A nanobody against a phage resolvase HTH domain-containing protein

The surface this nanobody covered was mostly helical: a small hydrophobic patch of leucine and alanine, with a run of glutamates on one side and an arginine on another. It belonged to a resolvase HTH domain-containing protein from unclassified Caudoviricetes. All the structures and binding outcomes here were predicted by computer, and none was measured.

The target sequence was: MSKTGRPPALTDEQVKEIRELVEAGASQASVALRFQISRSLVSLICRGVRYPDAPGPITYSYSPRQTGQTA

The starting nanobody was: QLQLVESGGGLVQAGGSLRLSCTASGSVSSMGWFRQGPGKEREFVAYIFVETGNTYYADSVKGRFTISRDNAKNTLYLQMNSLKSEDTAVYYCAARSARSPGSFVWGKGTRVTVSS

Predicted structure:
Amino acid sequence: MSKTGRPPALTDEQVKEIRELVEAGASQASVALRFQISRSLVSLICRGVRYPDAPGPITYSYSPRQTGQTA
Amino acid sequence: QLQLVESGGGLVQAGGSLRLSCTASGSVSSMGWFRQGPGKEREFVAYIFVETGNTYYADSVKGRFTISRDNAKNTLYLQMNSLKSEDTAVYYCAARSARSPGSFVWGKGTRVTVSS
Repeated sequence: MSKTGRPPALTDEQVKEIRELVEAGASQASVALRFQISRSLVSLICRGVRYPDAPGPITYSYSPRQTGQTA
Repeated sequence: QLQLVESGGGLVQAGGSLRLSCTASGSVSSMGWFRQGPGKEREFVAYIFVETGNTYYADSVKGRFTISRDNAKNTLYLQMNSLKSEDTAVYYCAARSARSPGSFVWGKGTRVTVSS
């Protein structure tokens, strides 16, 4: 559901699809390109930091492995 | 509960075509294809959302591969045209169960080899 007076916002359906694609294993980079948004925004969306009221699975695992976190 | 069975893999010459199939044993909300080449990480190929019919493709296959679904047969297809040697991989079907929205399952994969 988009809000009145938006910044250029993703719809609830787009947010859900982004979250599901990443959960399925699509790379955040490829999802970012497809939806024409930044990789960092994809990460924020998937962690529920952006669009917290939109549907879709929330992933706490933002490749923290890239910062030395195991698994 | 949800099981996915892939088929259609094989050996094909570069420039050729191949169609993969994946039949799901239960209701799904979305399905897709992924692939893993020798020594590489598994990568996204194509995905379809059943309710909206929206499809998504990796840039490397856009224009050459087409994902589609036969709802009556609960079967996902991947039509692969203009195949290249870099398309050589094990192709996996994946799906999200409609009955357990957090449940995501993978098939065992079907091998595609593109010879130059």

Residues were numbered sequentially along each chain, without an antibody scheme. Each variant was made from, and compared with, the best design so far, which I'll call the parent sequence. A change was carried forward only where I say so.

We began with Y56R. The binder's Y56 had hydrogen-bonded to target E17 and rested against L21, R34 and F35. The variant's predicted affinity, set against the parent sequence, came out behind. The nanobody took a different pose, in which R56 touched target E17 and L21 and formed a salt bridge with E20, but also sat near the like-charged K16. A flexible, charged chain was probably a poor substitute for a ring here.

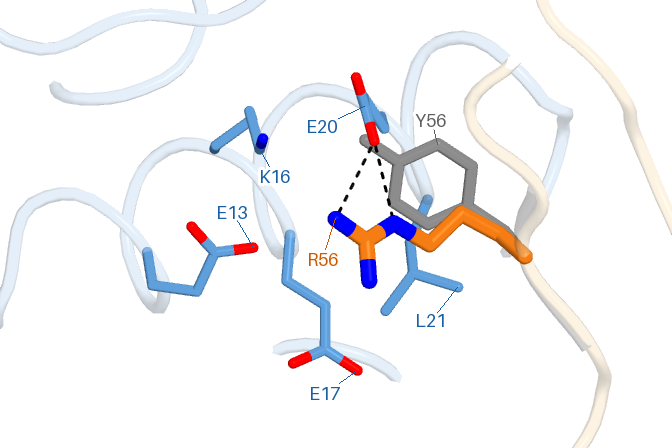
Y56R near target E13, K16, E17, E20 and L21, with the old binder laid onto the new pose, the old side chain gray, the new one orange and target residues blue. Each close-up shows one of several predicted models, with close polar atoms joined by dashes; the discussion ignores those that don't recur across predictions.

Y56W replaced that same tyrosine, lying between target E17, L21, R34 and F35, with a larger aromatic. This variant was predicted to bind less avidly than the parent sequence. The tryptophan kept only target L21 and R34 as partners, and its bulk may have fitted the site less neatly.

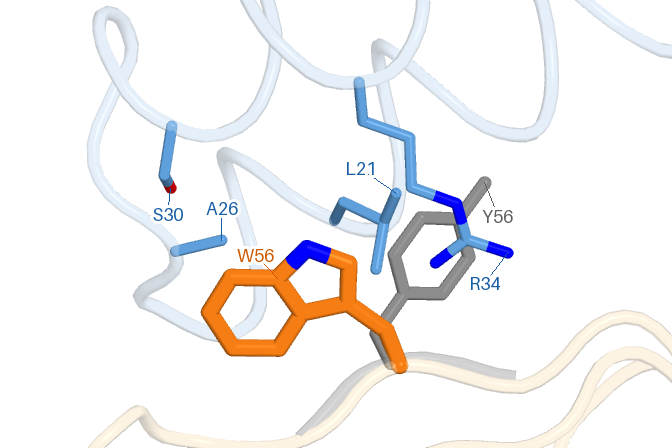
Y56W with target L21, A26, S30 and R34, the old binder laid onto the new pose.

Next came T52Y, where the binder's threonine had touched target E13 and hydrogen-bonded to E17. The prediction made this a likely setback. The tyrosine still reached E13, but the bond to E17 was gone, which suggested that a hydroxyl held close to the backbone suited this acidic edge.

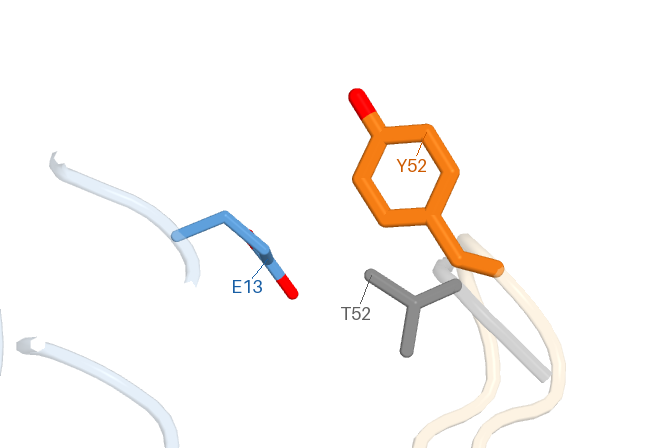
T52Y beside target E13, the old binder laid onto the new pose.

F49Y added a hydroxyl to a binder ring that had nestled against target E17, E20 and L21. Its computed affinity fell far behind that of the parent sequence. No dependable pose emerged, so there were no new contacts to read. Perhaps the site had no room for the hydroxyl, or buried it without a partner.

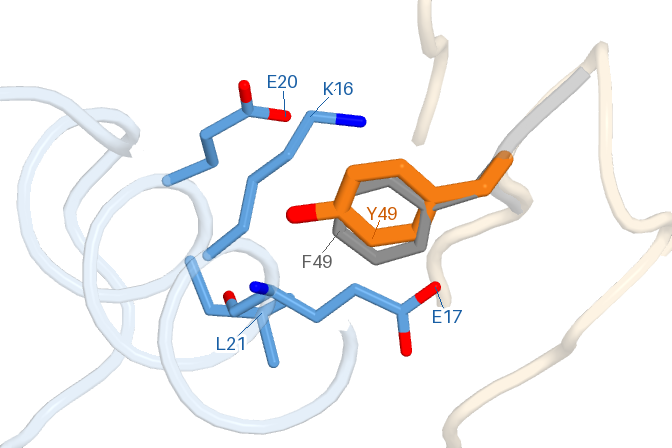
F49Y laid onto the earlier pose, with target K16, E17, E20 and L21.

R96Q removed the charge from the binder's R96, which had formed salt bridges with target E20 and E23. The variant was expected to bind far less avidly than the parent sequence. Its placement on the target became uncertain. Glutamine can hydrogen-bond to a carboxylate but cannot offset its charge, and that was the likely cost.

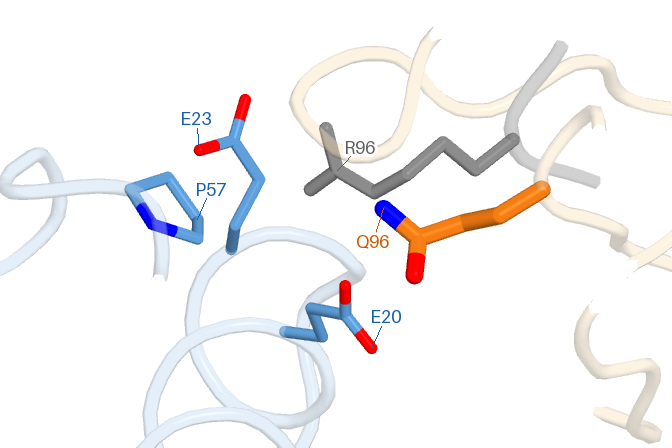
R96Q with target E20, E23 and P57.

F104Q put a polar amide where the binder's phenylalanine had covered target A24. This was predicted to be a large setback, and the complex could not be modelled with any certainty. An alanine side chain offers only a methyl group, so presumably it was better served by a nonpolar partner.

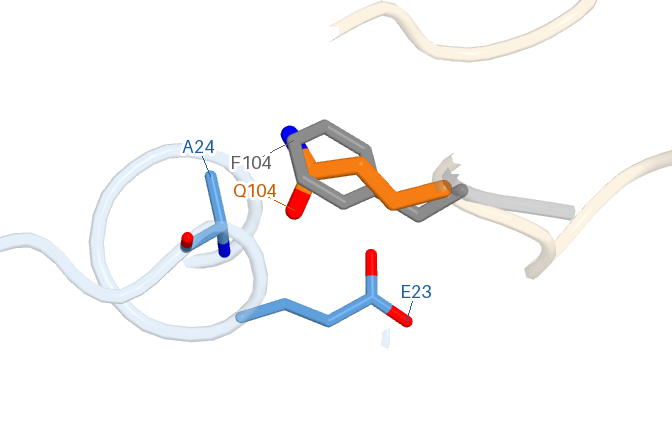
F104Q laid onto the earlier pose, with target E23 and A24.

R96N exchanged the arginine that had paired with target E20 and E23 for a short, neutral side chain. Against the parent sequence, its predicted affinity came out far behind. There was again no trustworthy pose. With both a longer and a shorter amide faring badly, the missing charge looked like the common cause.

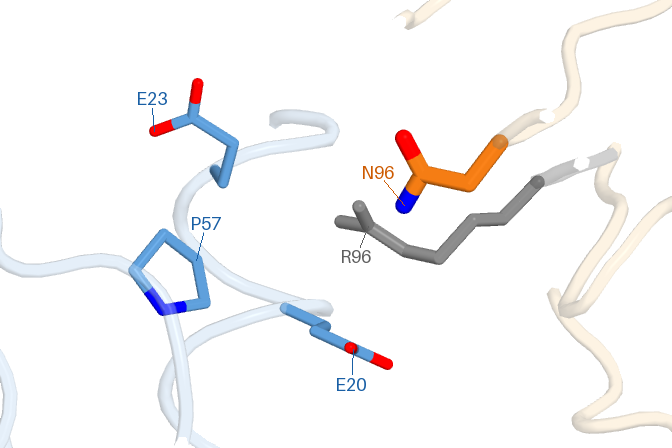
R96N with target E20, E23 and P57.

T55W placed a large ring at the rim, where the binder's threonine had only grazed target R34. The variant was expected to bind less avidly than the parent sequence. Position 55 gained a backbone hydrogen bond with R34, but elsewhere the binder's R96 lost its contact and salt bridge with target E20. The ring apparently added no packing of its own and may have disturbed the fit across the interface.

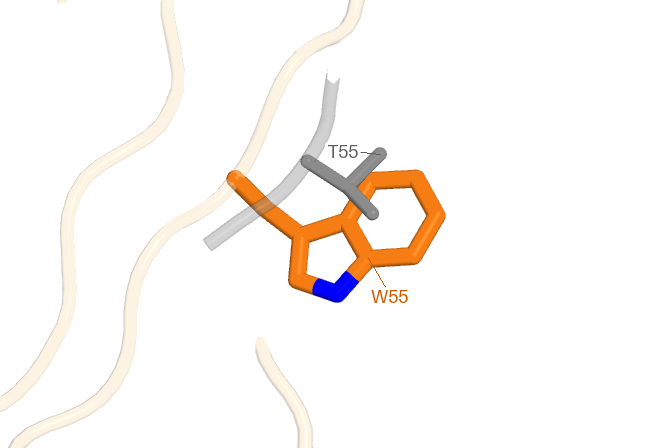
T55W, with no target residue close enough to be drawn.

F104A cut the binder's ring over target A24 down to a methyl group. By the prediction, this was a large setback, and the nanobody found no reliable position. Taken with the glutamine result, it suggested that position 104 needed size as well as nonpolar character.

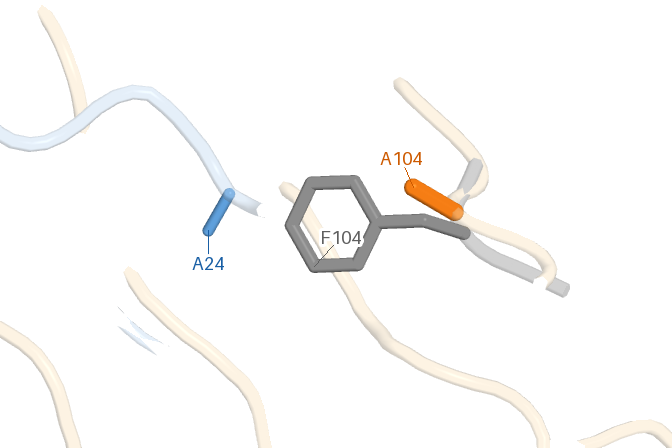
F104A laid onto the earlier pose, with target A24.

F49H offered a smaller, polar ring in place of the phenylalanine against target E17, E20 and L21. Its modelled affinity trailed the parent sequence by a wide margin. The binding geometry was left unresolved, but histidine was plausibly too polar for the leucine and the carbon stems of the glutamates.

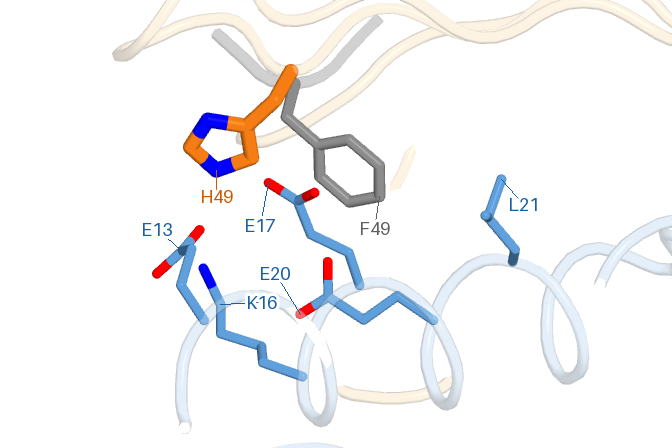
F49H laid onto the earlier pose, with target E13, K16, E17, E20 and L21.

Y56N swapped the tyrosine touching target E17, L21, R34 and F35 for a small amide. This variant was predicted to bind less avidly than the parent sequence. The pose shifted, and N56 hydrogen-bonded to target E17 and R34, staying against the arginine while losing L21 and F35. Those polar bonds seemed not to repay the loss of a ring.

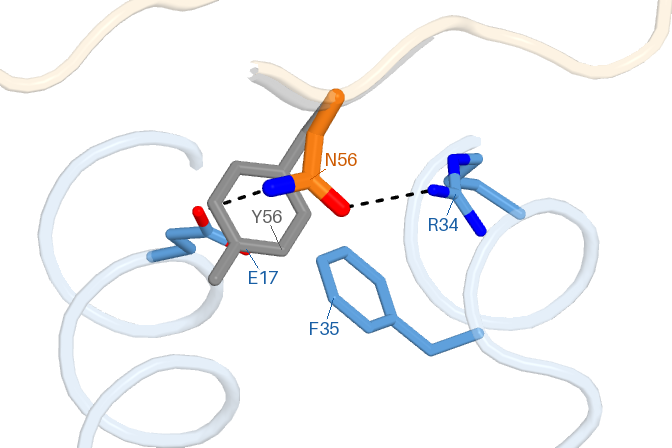
Y56N with target E17, R34 and F35, the old binder laid onto the new pose.

Y56F removed only the hydroxyl from that tyrosine, the residue that had hydrogen-bonded to target E17. The prediction made this a likely improvement, and the variant became the parent sequence. F56 lay against target L21 and R34, without the E17 bond or the F35 contact. Tryptophan had reached the same partners, so contacts alone did not explain the gain. My reading was that a compact, wholly nonpolar ring sat most comfortably there.

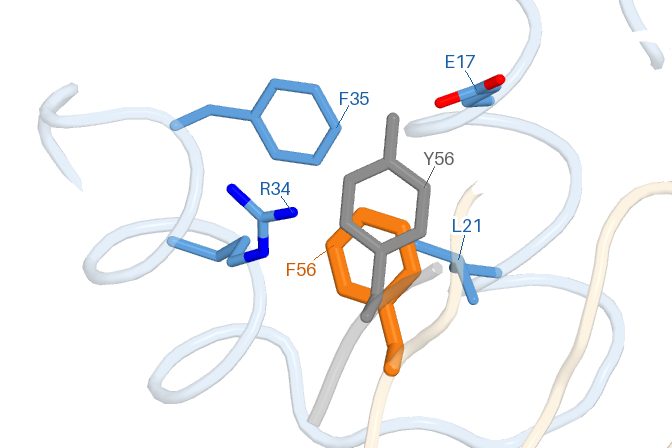
Y56F with target E17, L21, R34 and F35.

On that background, G102A added a methyl group to a binder glycine that had just brushed target E23. Its predicted affinity came out ahead of the parent sequence, and the change was kept. A102 itself made no lasting contact, but hydrogen bonds appeared between binder S30 and target E20, and between binder D59 and the target's own S30. The effect was probably indirect, perhaps because alanine restricted the loop and altered how the nanobody settled.

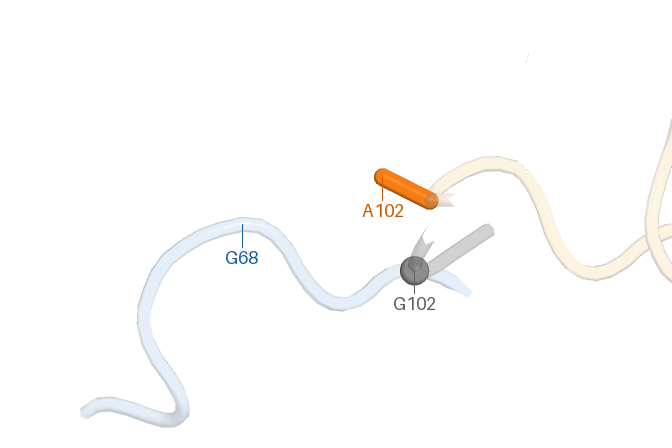
G102A with target G68, the old binder laid onto the new pose.

F49V put a small, branched hydrophobe where the binder's ring had met target E17, E20 and L21. The variant was expected to bind far less avidly than the parent sequence. It yielded no convincing pose, and valine may simply have been too short to span those residues.

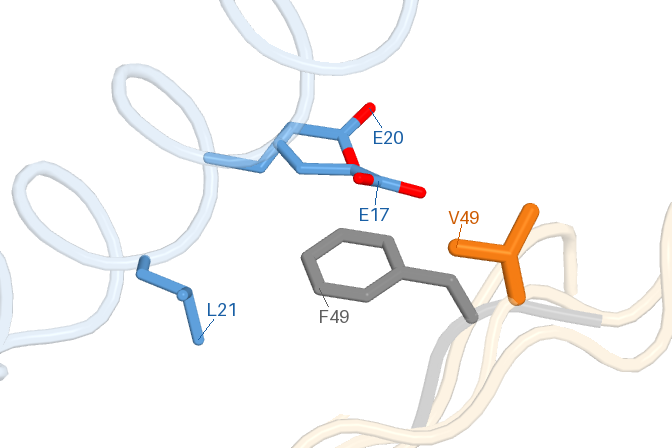
F49V with target E17, E20 and L21.

F49I replaced the same ring, over target E17, E20 and L21, with a somewhat longer branched chain. This was predicted to be a large setback, and the docking remained uncertain. Since tyrosine, histidine, valine and isoleucine had all fared badly, the site appeared to need phenylalanine's particular combination of flatness, size and nonpolarity.

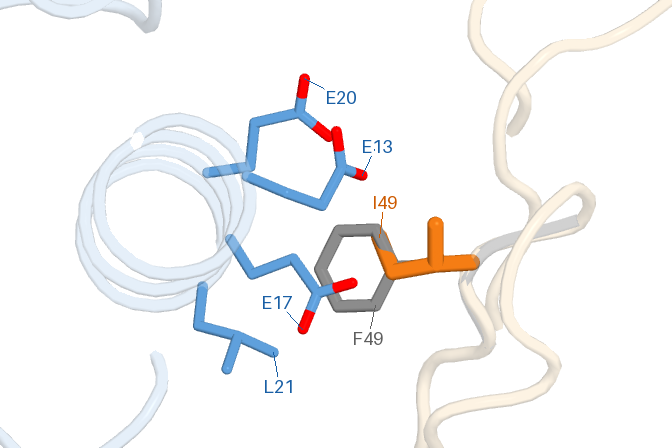
F49I laid onto the earlier pose, with target E13, E17, E20 and L21.

R96K kept the charge but changed the shape of the side chain bridging target E20 and E23. Its computed affinity came out ahead of the parent sequence, so it was carried forward. K96 formed a salt bridge with E23 alone. Meanwhile binder Y47 gained a hydrogen bond to target E20, binder F104 reached target E23, and binder F44 let go of target L21. Lysine probably preserved the useful charge while letting its neighbours settle differently.

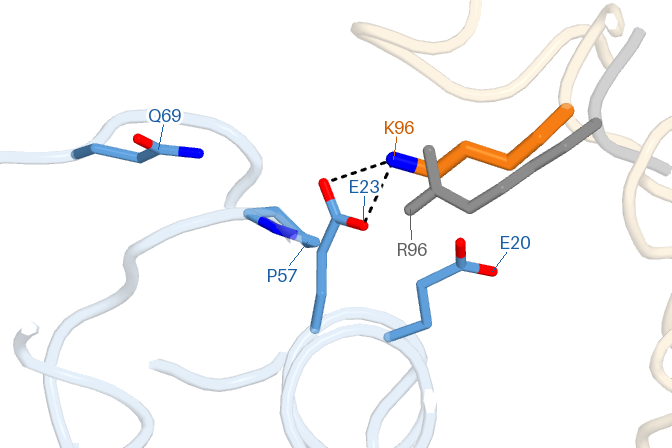
R96K with target E20, E23, P57 and Q69.

K96N then replaced that lysine, paired with target E23, with a neutral amide. The variant was predicted to bind far less avidly than the parent sequence. N96 still hydrogen-bonded to E23, and binder F44 regained target L21. However, binder F44 lost target A24, binder Y47 lost its bond to target E20, and binder F56 lost target A26. As with the earlier amides, the likeliest explanation was the missing charge, which a neutral hydrogen bond did not replace.

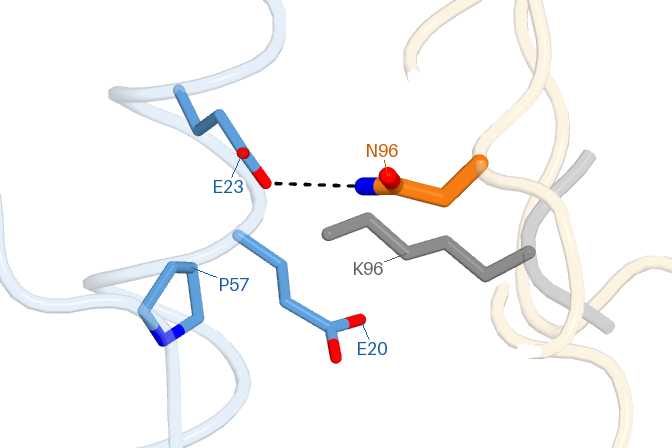
K96N with target E20, E23 and P57.

The best design overall carried Y56F, G102A and R96K. It was predicted to bind far better than the starting nanobody, with an interface that was modelled confidently.

Its sequence was: QLQLVESGGGLVQAGGSLRLSCTASGSVSSMGWFRQGPGKEREFVAYIFVETGNTFYADSVKGRFTISRDNAKNTLYLQMNSLKSEDTAVYYCAAKSARSPASFVWGKGTRVTVSS

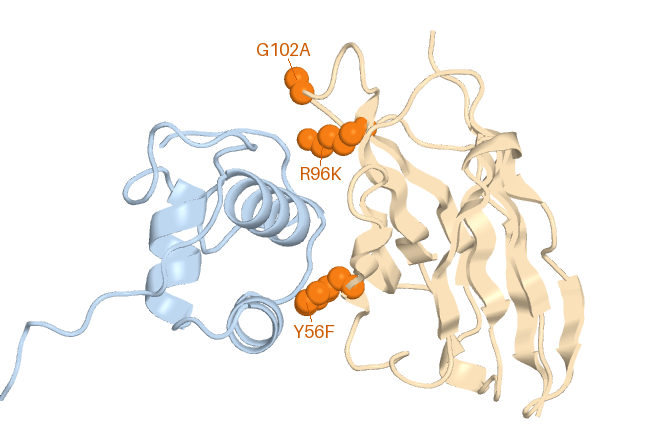
The whole final complex, with the target pale blue, the binder pale orange and the side chains changed by Y56F, G102A and R96K as orange spheres.

So what did this target want from a binder? The predictions favored aromatic cover for its hydrophobic patch: binder F49 against target E17, E20 and L21, binder F104 over target E23 and A24, and binder F56 among target L21, A26, S30, V31 and R34. The binder's F34, F44 and Y47 completed that cover, though they were never varied. Along the acidic edge, they favored a positive charge at binder position 96 facing target E23, with lysine ahead of arginine, and the small hydrogen-bonding T52 facing target E17. Alanine was preferred to glycine at binder position 102, apparently for indirect reasons.

The things to avoid, by the same predictions, were above all a neutral amide at position 96 and the loss of phenylalanine at 49 or 104, where even an added hydroxyl at 49 was very costly. Bulky rings at 52 or 55, and charged, polar or oversized side chains at 56, carried smaller but still plain penalties.